# Swapping side chains on a minibinder for a DUF722 protein

The target was a DUF722 domain-containing protein from *Weissella confusa*.

Target sequence: MEDIGLADKVDRLLRDYFDGTMDKQIKAREMYLKFHNDVDENVGGGRAQYKFNNAVESQMITLEQDFELRELNHNKMIVEMWLNGLGQDEYDVLDMHYGMRYTWYKIALELNKSVTALQRWKREFKSSVSHYVDL

Starting binder sequence: DEDAEEYQRLRSEEREAIKQAKREILEAAGNPEALKEAAEKAEGVKEKFDEALDAWFERVMSRQ

A model of the two together, with the target as the first chain:
């Protein structure tokens, strides 16, 4: 059983990384920032006060979306840093569990390993990653 | 250990700088020149921390 909070966040990061959700979230925010900046810069007209109020709101929304994108990019880089230090078997364990949704029993059979050893290794890996994530 | 502490310090400094950038944008209400300056400073903050975090990752990854 995993600790509530940091363990759940690391599980979510790994799942999002391996199933492509994190990349989709990054792309969505990149597209928003691209289209928002292009469209709003062309807005003008005779209502200068309305345009200025929209400009402040637009800058705040852009900064908030950029902040979320930066958090996603930093978390992705942390995950990739830890994955880069793994051997192929260890990488495959994470891909099978988080990306393919295999149970630990199925992974143990595929790799001829103990379920207990895999789960202990997984907990240690997640503990290491947790030092680099918030809360 | 020291790598994790440095990373968390950089991220904390970045978050505080972004909070300050948000305050400056809000305080620029009613002043288009101040808004433009606040937005430019926010871009500078982002560039500064992009460089610092990239350097951190390069150092840590080179030791693996």
């Amino acid at each position: 059983m995993e600790d509530i909070g940091l363990a759940d966040k690391v599980d979510r990061l790994l799942r999002d990384y391996f199933d492509g959700t994190m990349d989709k979230q990054i792309k969505a925010r990149e597209m928003y920032l691209k289209f928002h900046n292009d469209v709003d810069e062309n807005v003008g007209g005779g209502r200068a006060q309305y345009k200025f109020n929209n400009a402040v709101e637009s800058q705040m929304i852009t900064l908030e979306q950029d902040f979320e994108l930066r958090e996603l990019n930093h978390n992705k880089m942390i995950v990739e840093m830890w994955l880069n230090g793994l051997g192929q078997d260890e990488y495959d364990v994470l891909d099978m569990h988080y990306g393919m949704r295999y149970t630990w029993y199925k992974i143990a059979l595929e790799l001829n390993k103990s379920v207990t050893a895999l789960q202990r290794w997984k907990r240690e890996f997640k503990s290491s990653v947790s030092h680099y994530v918030d809360l | 250990d020291e790598d994790a502490e440095e990373y968390q310090r950089l991220r904390s400094e970045e978050r505080e700088a972004i909070k300050q950038a948000k305050r400056e944008i809000l305080e620029a209400a009613g002043n288009p020149e101040a808004l433009k300056e606040a937005a430019e400073k926010a871009e500078g903050v982002k560039e500064k921390f992009d460089e610092a975090l990239d350097a951190w990752f390069e150092r840590v990854m080179s030791r693996q």

Every structure and effect described here was computed rather than measured.

## 1. I18Y

The verdict on the I18Y variant was improved predicted binding. In the binder's first helix, I18 had packed against target L63 and F67. Tyrosine kept both and reached target R70, which binder K46 stopped touching. The larger ring probably covered this patch more fully, and the variant became the current lead.

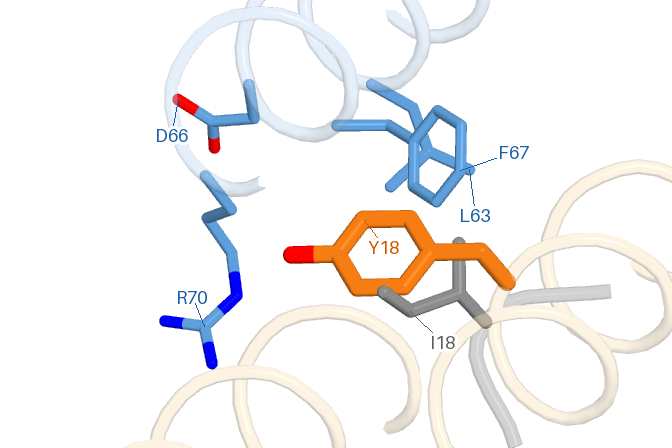
I18Y, with the old side chain gray, the new one orange, and target L63, D66, F67 and R70 blue. Each close-up shows one of several predicted models, with close polar atoms joined by dashes; a bond that most other predictions lack is treated as absent in the text.

## 2. D3Y+A4Y

The D3Y+A4Y variant's predicted grip was looser than the current lead's. Binder position 3 still only grazed target Y132. Binder Y4 kept alanine's packing on target H131 and Y132, hydrogen-bonded to both and reached L135, while binder Q8 lost its bond to the Y132 backbone. The contacts, mostly gains, did not explain the decline.

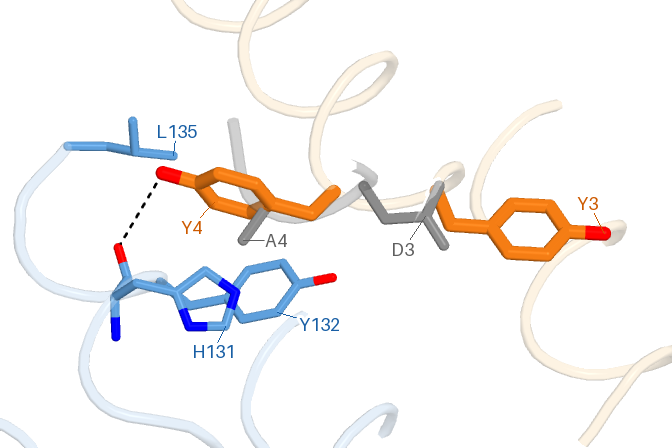
D3Y+A4Y beside target H131, Y132 and L135.

## 3. Y7R+F57V

With Y7R+F57V, the upshot was far worse predicted binding. Binder Y7 had rested against target I78 and Y132 and hydrogen-bonded to the H74 backbone, while binder F57 touched target M77. The variant could not be placed reliably, so its contacts were unknown. Removing both aromatic rings may have undermined this hydrophobic patch.

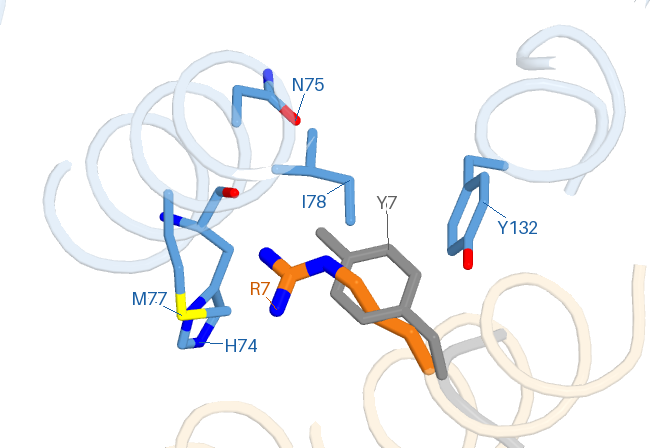
Y7R laid onto the earlier design's pose, with target H74, N75, M77, I78 and Y132.

## 4. A39V+K46S

For A39V+K46S, the computed verdict was an improved binder. In the second helix, V39 packed against target Q59, which alanine had hardly reached. Binder S46 gave up lysine's salt bridge to target D66 and settled against R70. Either swap could have improved the fit, and both were carried into the current lead.

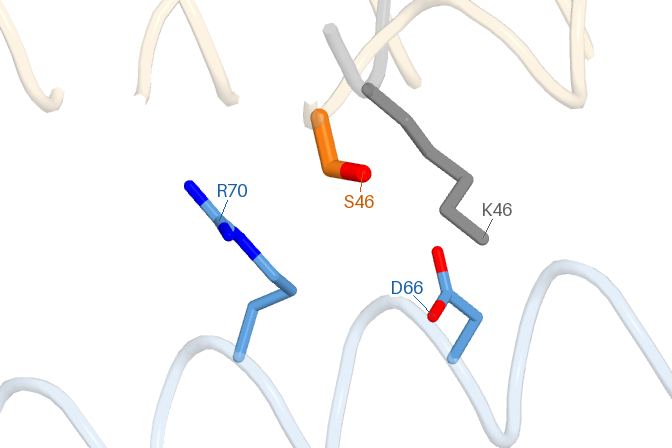
K46S beside target D66 and R70.

## 5. D1I+S46Q

The modelled grip of D1I+S46Q was far looser. At the binder's tip, I1 packed against target H131, whereas aspartate had only brushed Y132. Binder Q46 traded serine's contact with target R70 for a hydrogen bond to D66. Position 46 may suit a small residue, although neither swap was tested alone.

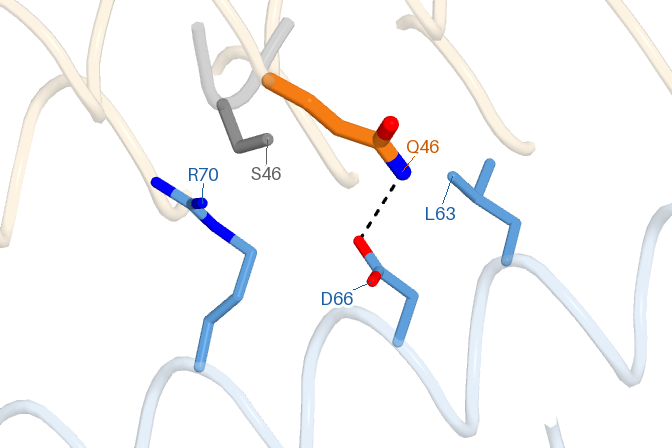
S46Q beside target L63, D66 and R70.

## 6. E14Q+P32L

The story with E14Q+P32L was much weaker predicted binding. Binder E14 had formed a salt bridge with target R70, and binder P32 had leaned on target F52. No dependable pose emerged for the variant. Neutral glutamine cannot make a salt bridge, a plausible cost, but the leucine could also have contributed.

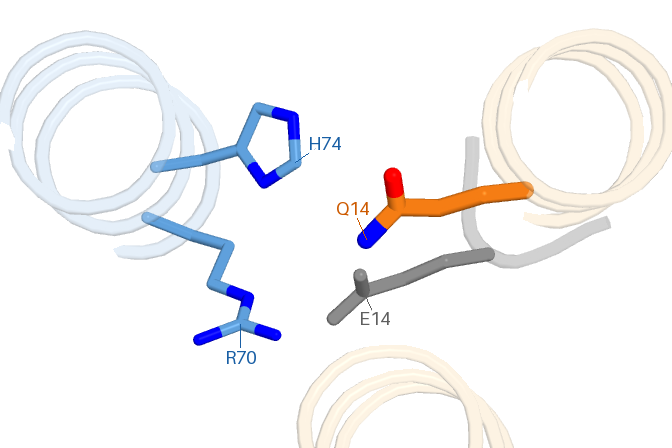
E14Q beside target R70 and H74.

## 7. N31D

The verdict on N31D was equivalent predicted binding. This binder loop residue only skimmed target F52, whether amide or acid, which probably left the new charge little to affect. Binder M61 lost contact with target N84 at no apparent cost, and the swap was not kept.

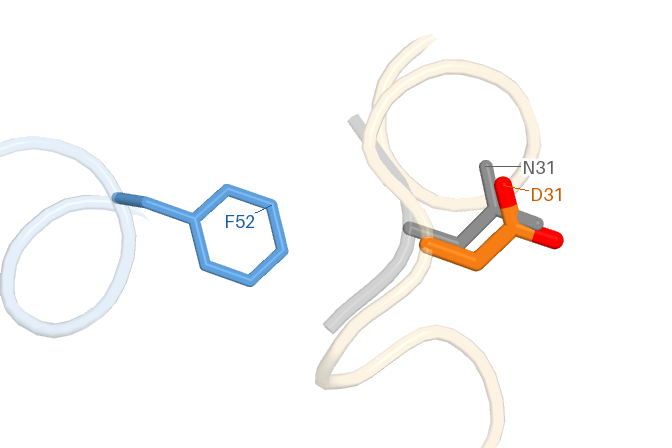
N31D beside target F52.

## 8. Y18R+V39Q

Y18R+V39Q was predicted to hold the target far more loosely. In the current lead, binder Y18 packed against target L63, D66, F67 and R70 and hydrogen-bonded to D66. Arginine kept only F67 and paired with target E71, while binder E14 lost its salt bridge to R70. Binder Q39 still touched target Q59 and added a hydrogen bond, so the missing ring seemed the likelier cause.

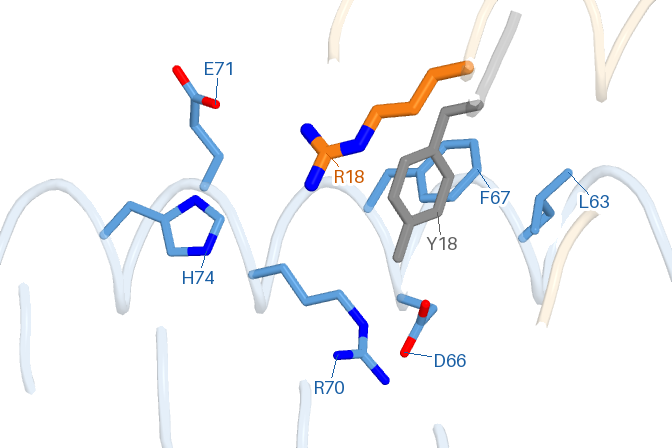
Y18R among target L63, D66, F67, R70, E71 and H74.

## 9. D1I+A4T

With D1I+A4T, the upshot was worse predicted binding. Binder position 1 went from grazing target Y132 to having no stable partner, and binder T4 touched target H131 and Y132 just as alanine had. These contacts offered no clear explanation.

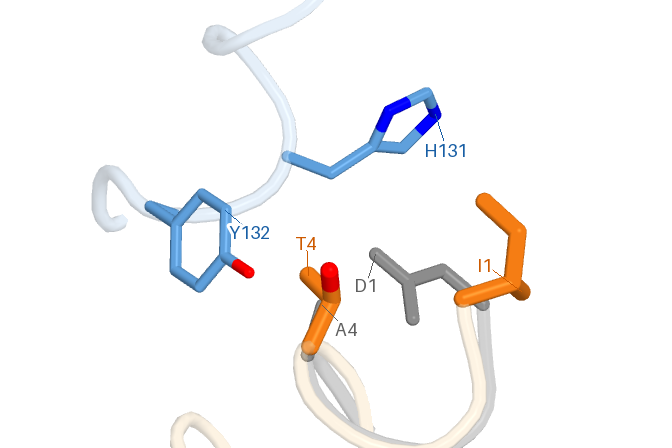
D1I+A4T beside target H131 and Y132.

## 10. A4P+Y18L

For A4P+Y18L, the computed verdict was a greatly impaired binder. Binder P4 preserved the contacts with target H131 and Y132, though proline can distort a helix. Binder L18 retained only target F67 among tyrosine's partners, and binder S46 lost target R70. Leucine has no hydroxyl and apparently lacked the reach to span the patch.

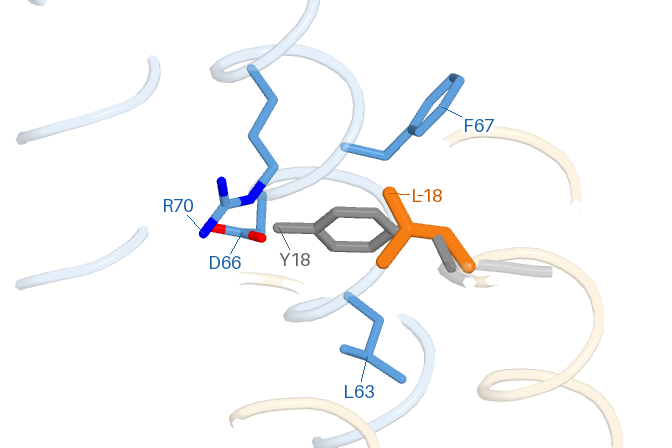
Y18L beside target L63, D66, F67 and R70.

## 11. Y18D+A28T

The Y18D+A28T variant's predicted grip was much looser. Binder D18 kept target F67 and formed a salt bridge with R70, but lost L63 and D66. Binder position 28 lost its faint contact with target F52, and binder R11 and R15 stopped packing against target H74 and F67, respectively. The new charge pair seemed a poor substitute for broad packing.

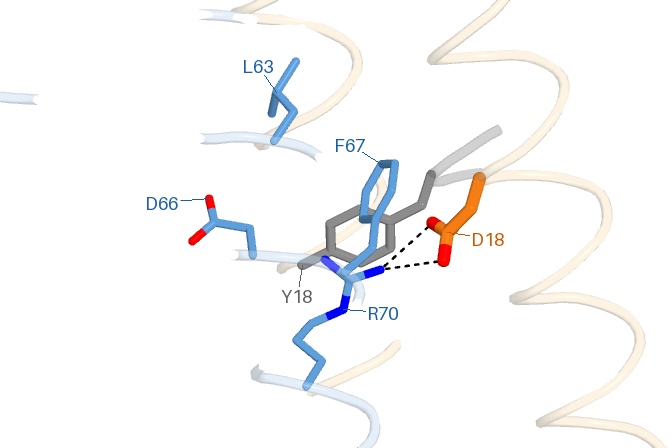
Y18D beside target L63, D66, F67 and R70.

## 12. A29G

As for A29G, it was expected to bind about as well as the current lead. Alanine and glycine in this binder loop both lay at the fringe of target F52 and V56, suggesting that the methyl group added little. The swap was not carried forward.

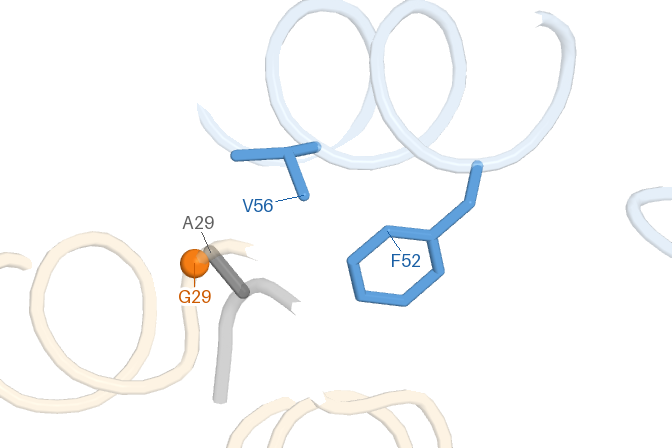
A29G beside target F52 and V56.

## 13. P32E

The predicted verdict on P32E was an equivalent binder. At the start of the second helix, proline had packed against target F52, which glutamate scarcely reached. That contact therefore looked dispensable, and the current lead stayed unchanged.

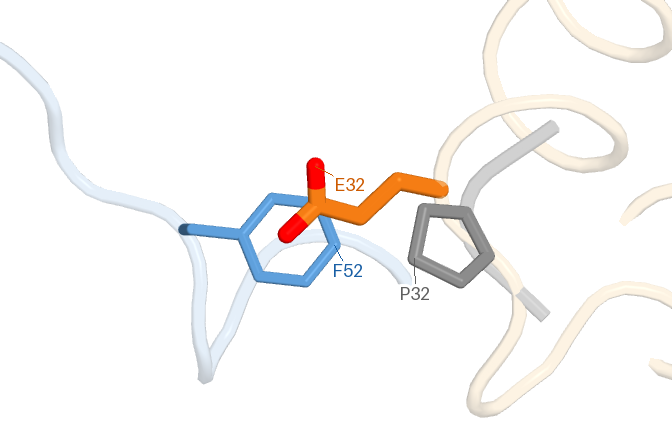
P32E beside target F52.

## 14. D1W+K22V

The modelled hold of D1W+K22V was far weaker. Binder W1 found no lasting contact, where aspartate had brushed target Y132. In the first helix, V22 kept lysine's packing against target M60 but lost its salt bridge to E64. A long, positive side chain probably suited this spot because it could serve both partners, though the swaps were not separated.

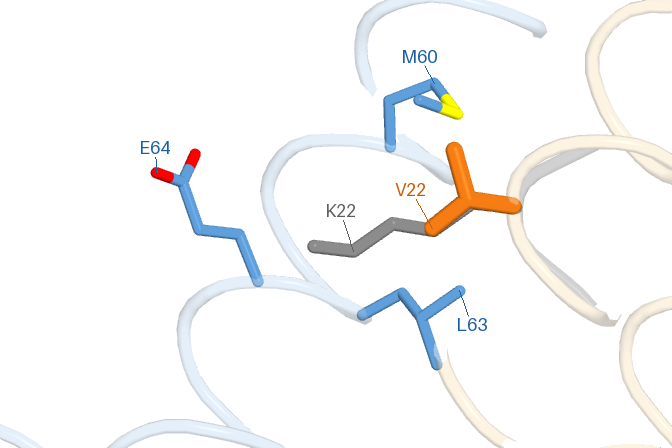
K22V beside target M60, L63 and E64.

## 15. Y18L+V60G

The story with Y18L+V60G was far worse predicted binding. Binder L18 again held only target F67, and binder S46 again lost target R70. Binder G60 gave up valine's contact with target M81, and glycine also tends to loosen helices. Both swaps could have hurt.

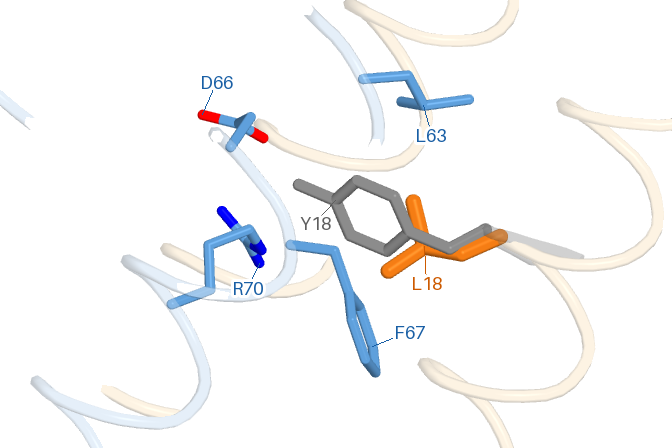
Y18L with target L63, D66, F67 and R70.

## 16. Y18M+G44A

For Y18M+G44A, the verdict was impaired predicted binding. Binder M18 kept target L63 and F67 but lost D66 and R70, and binder E14 sat near the like-charged target E71. Binder position 44 had no stable target contact before or after. Retaining L63 may explain why the drop was milder than with the other replacements for tyrosine.

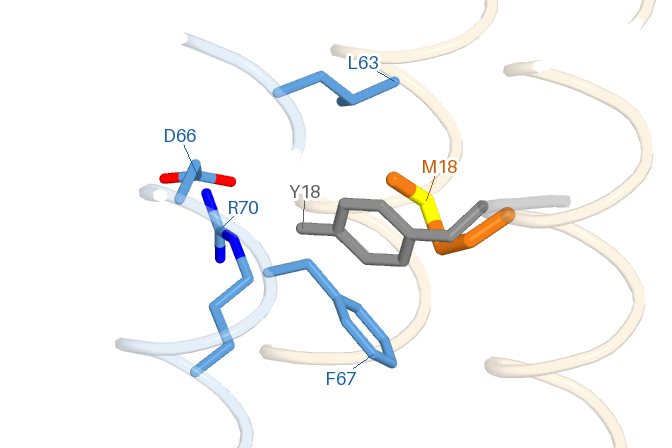
Y18M beside target L63, D66, F67 and R70.

## 17. Q8L+L53F

The Q8L+L53F variant's predicted grip was tighter. In the first helix, L8 exchanged glutamine's hydrogen bonds to the backbone of target H131 and Y132 for packing against Y132, V133 and D134. In the second, F53 rested on target H74, which leucine had only grazed. The added packing apparently outweighed binder E14's closeness to target E71 and binder M61's lost contact with target M81. Both swaps entered the current lead, with neither separately credited.

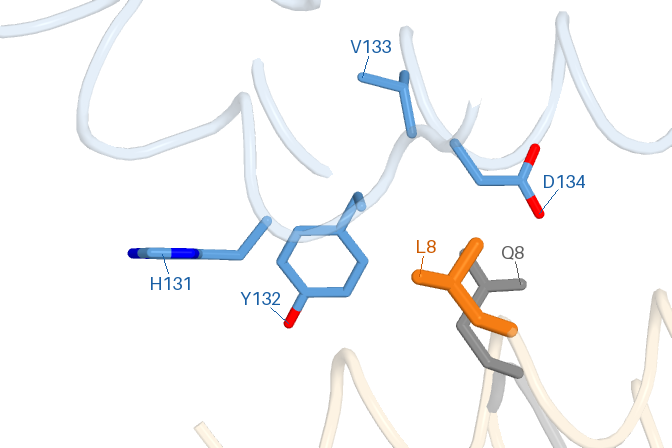
Q8L beside target H131, Y132, V133 and D134.

## What this target wants from a binder

The best design carried Q8L+I18Y+A39V+K46S+L53F. It had a confidently modelled interface and was predicted to bind far better than the starting design.

Final sequence: DEDAEEYLRLRSEEREAYKQAKREILEAAGNPEALKEAVEKAEGVSEKFDEAFDAWFERVMSRQ

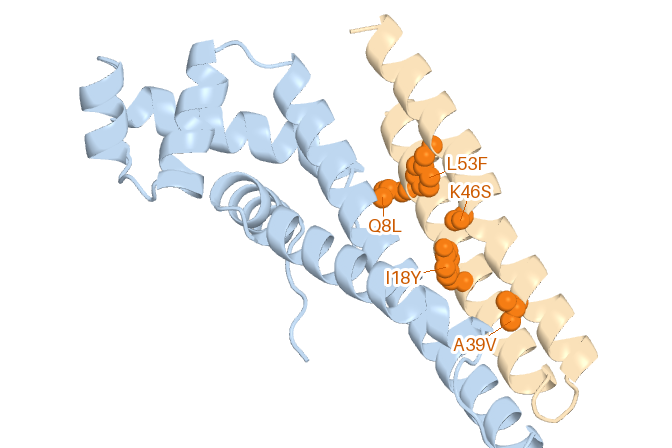
The final complex, with the target pale blue, the binder pale orange and the swapped side chains as orange spheres.

The predictions favored tyrosine at binder position 18, with its ring against target L63 and F67 and a hydrogen bond to D66. It was the only swap shown to help by itself. They also favored, as pairs, valine at 39 with a small serine at 46, and leucine at 8 with an aromatic phenylalanine at 53.

Complementary charges surrounded the tyrosine: binder E14 and D50 paired with target R70, binder R11 and R15 with target E71, and binder K22 with target E64. Hydrophobic packing held the ends, with binder Y7 and W56 on target I78 and Y132, binder I25 and L26 on target M60, and binder L35 on target F52, A55 and V56.

The predictions disfavored variants that replaced binder Y18, removed the charge of E14 or K22, stripped the rings from Y7 and F57, or enlarged A4 or S46, although all that evidence came from double swaps. Single swaps at binder positions 29, 31 and 32 made little predicted difference.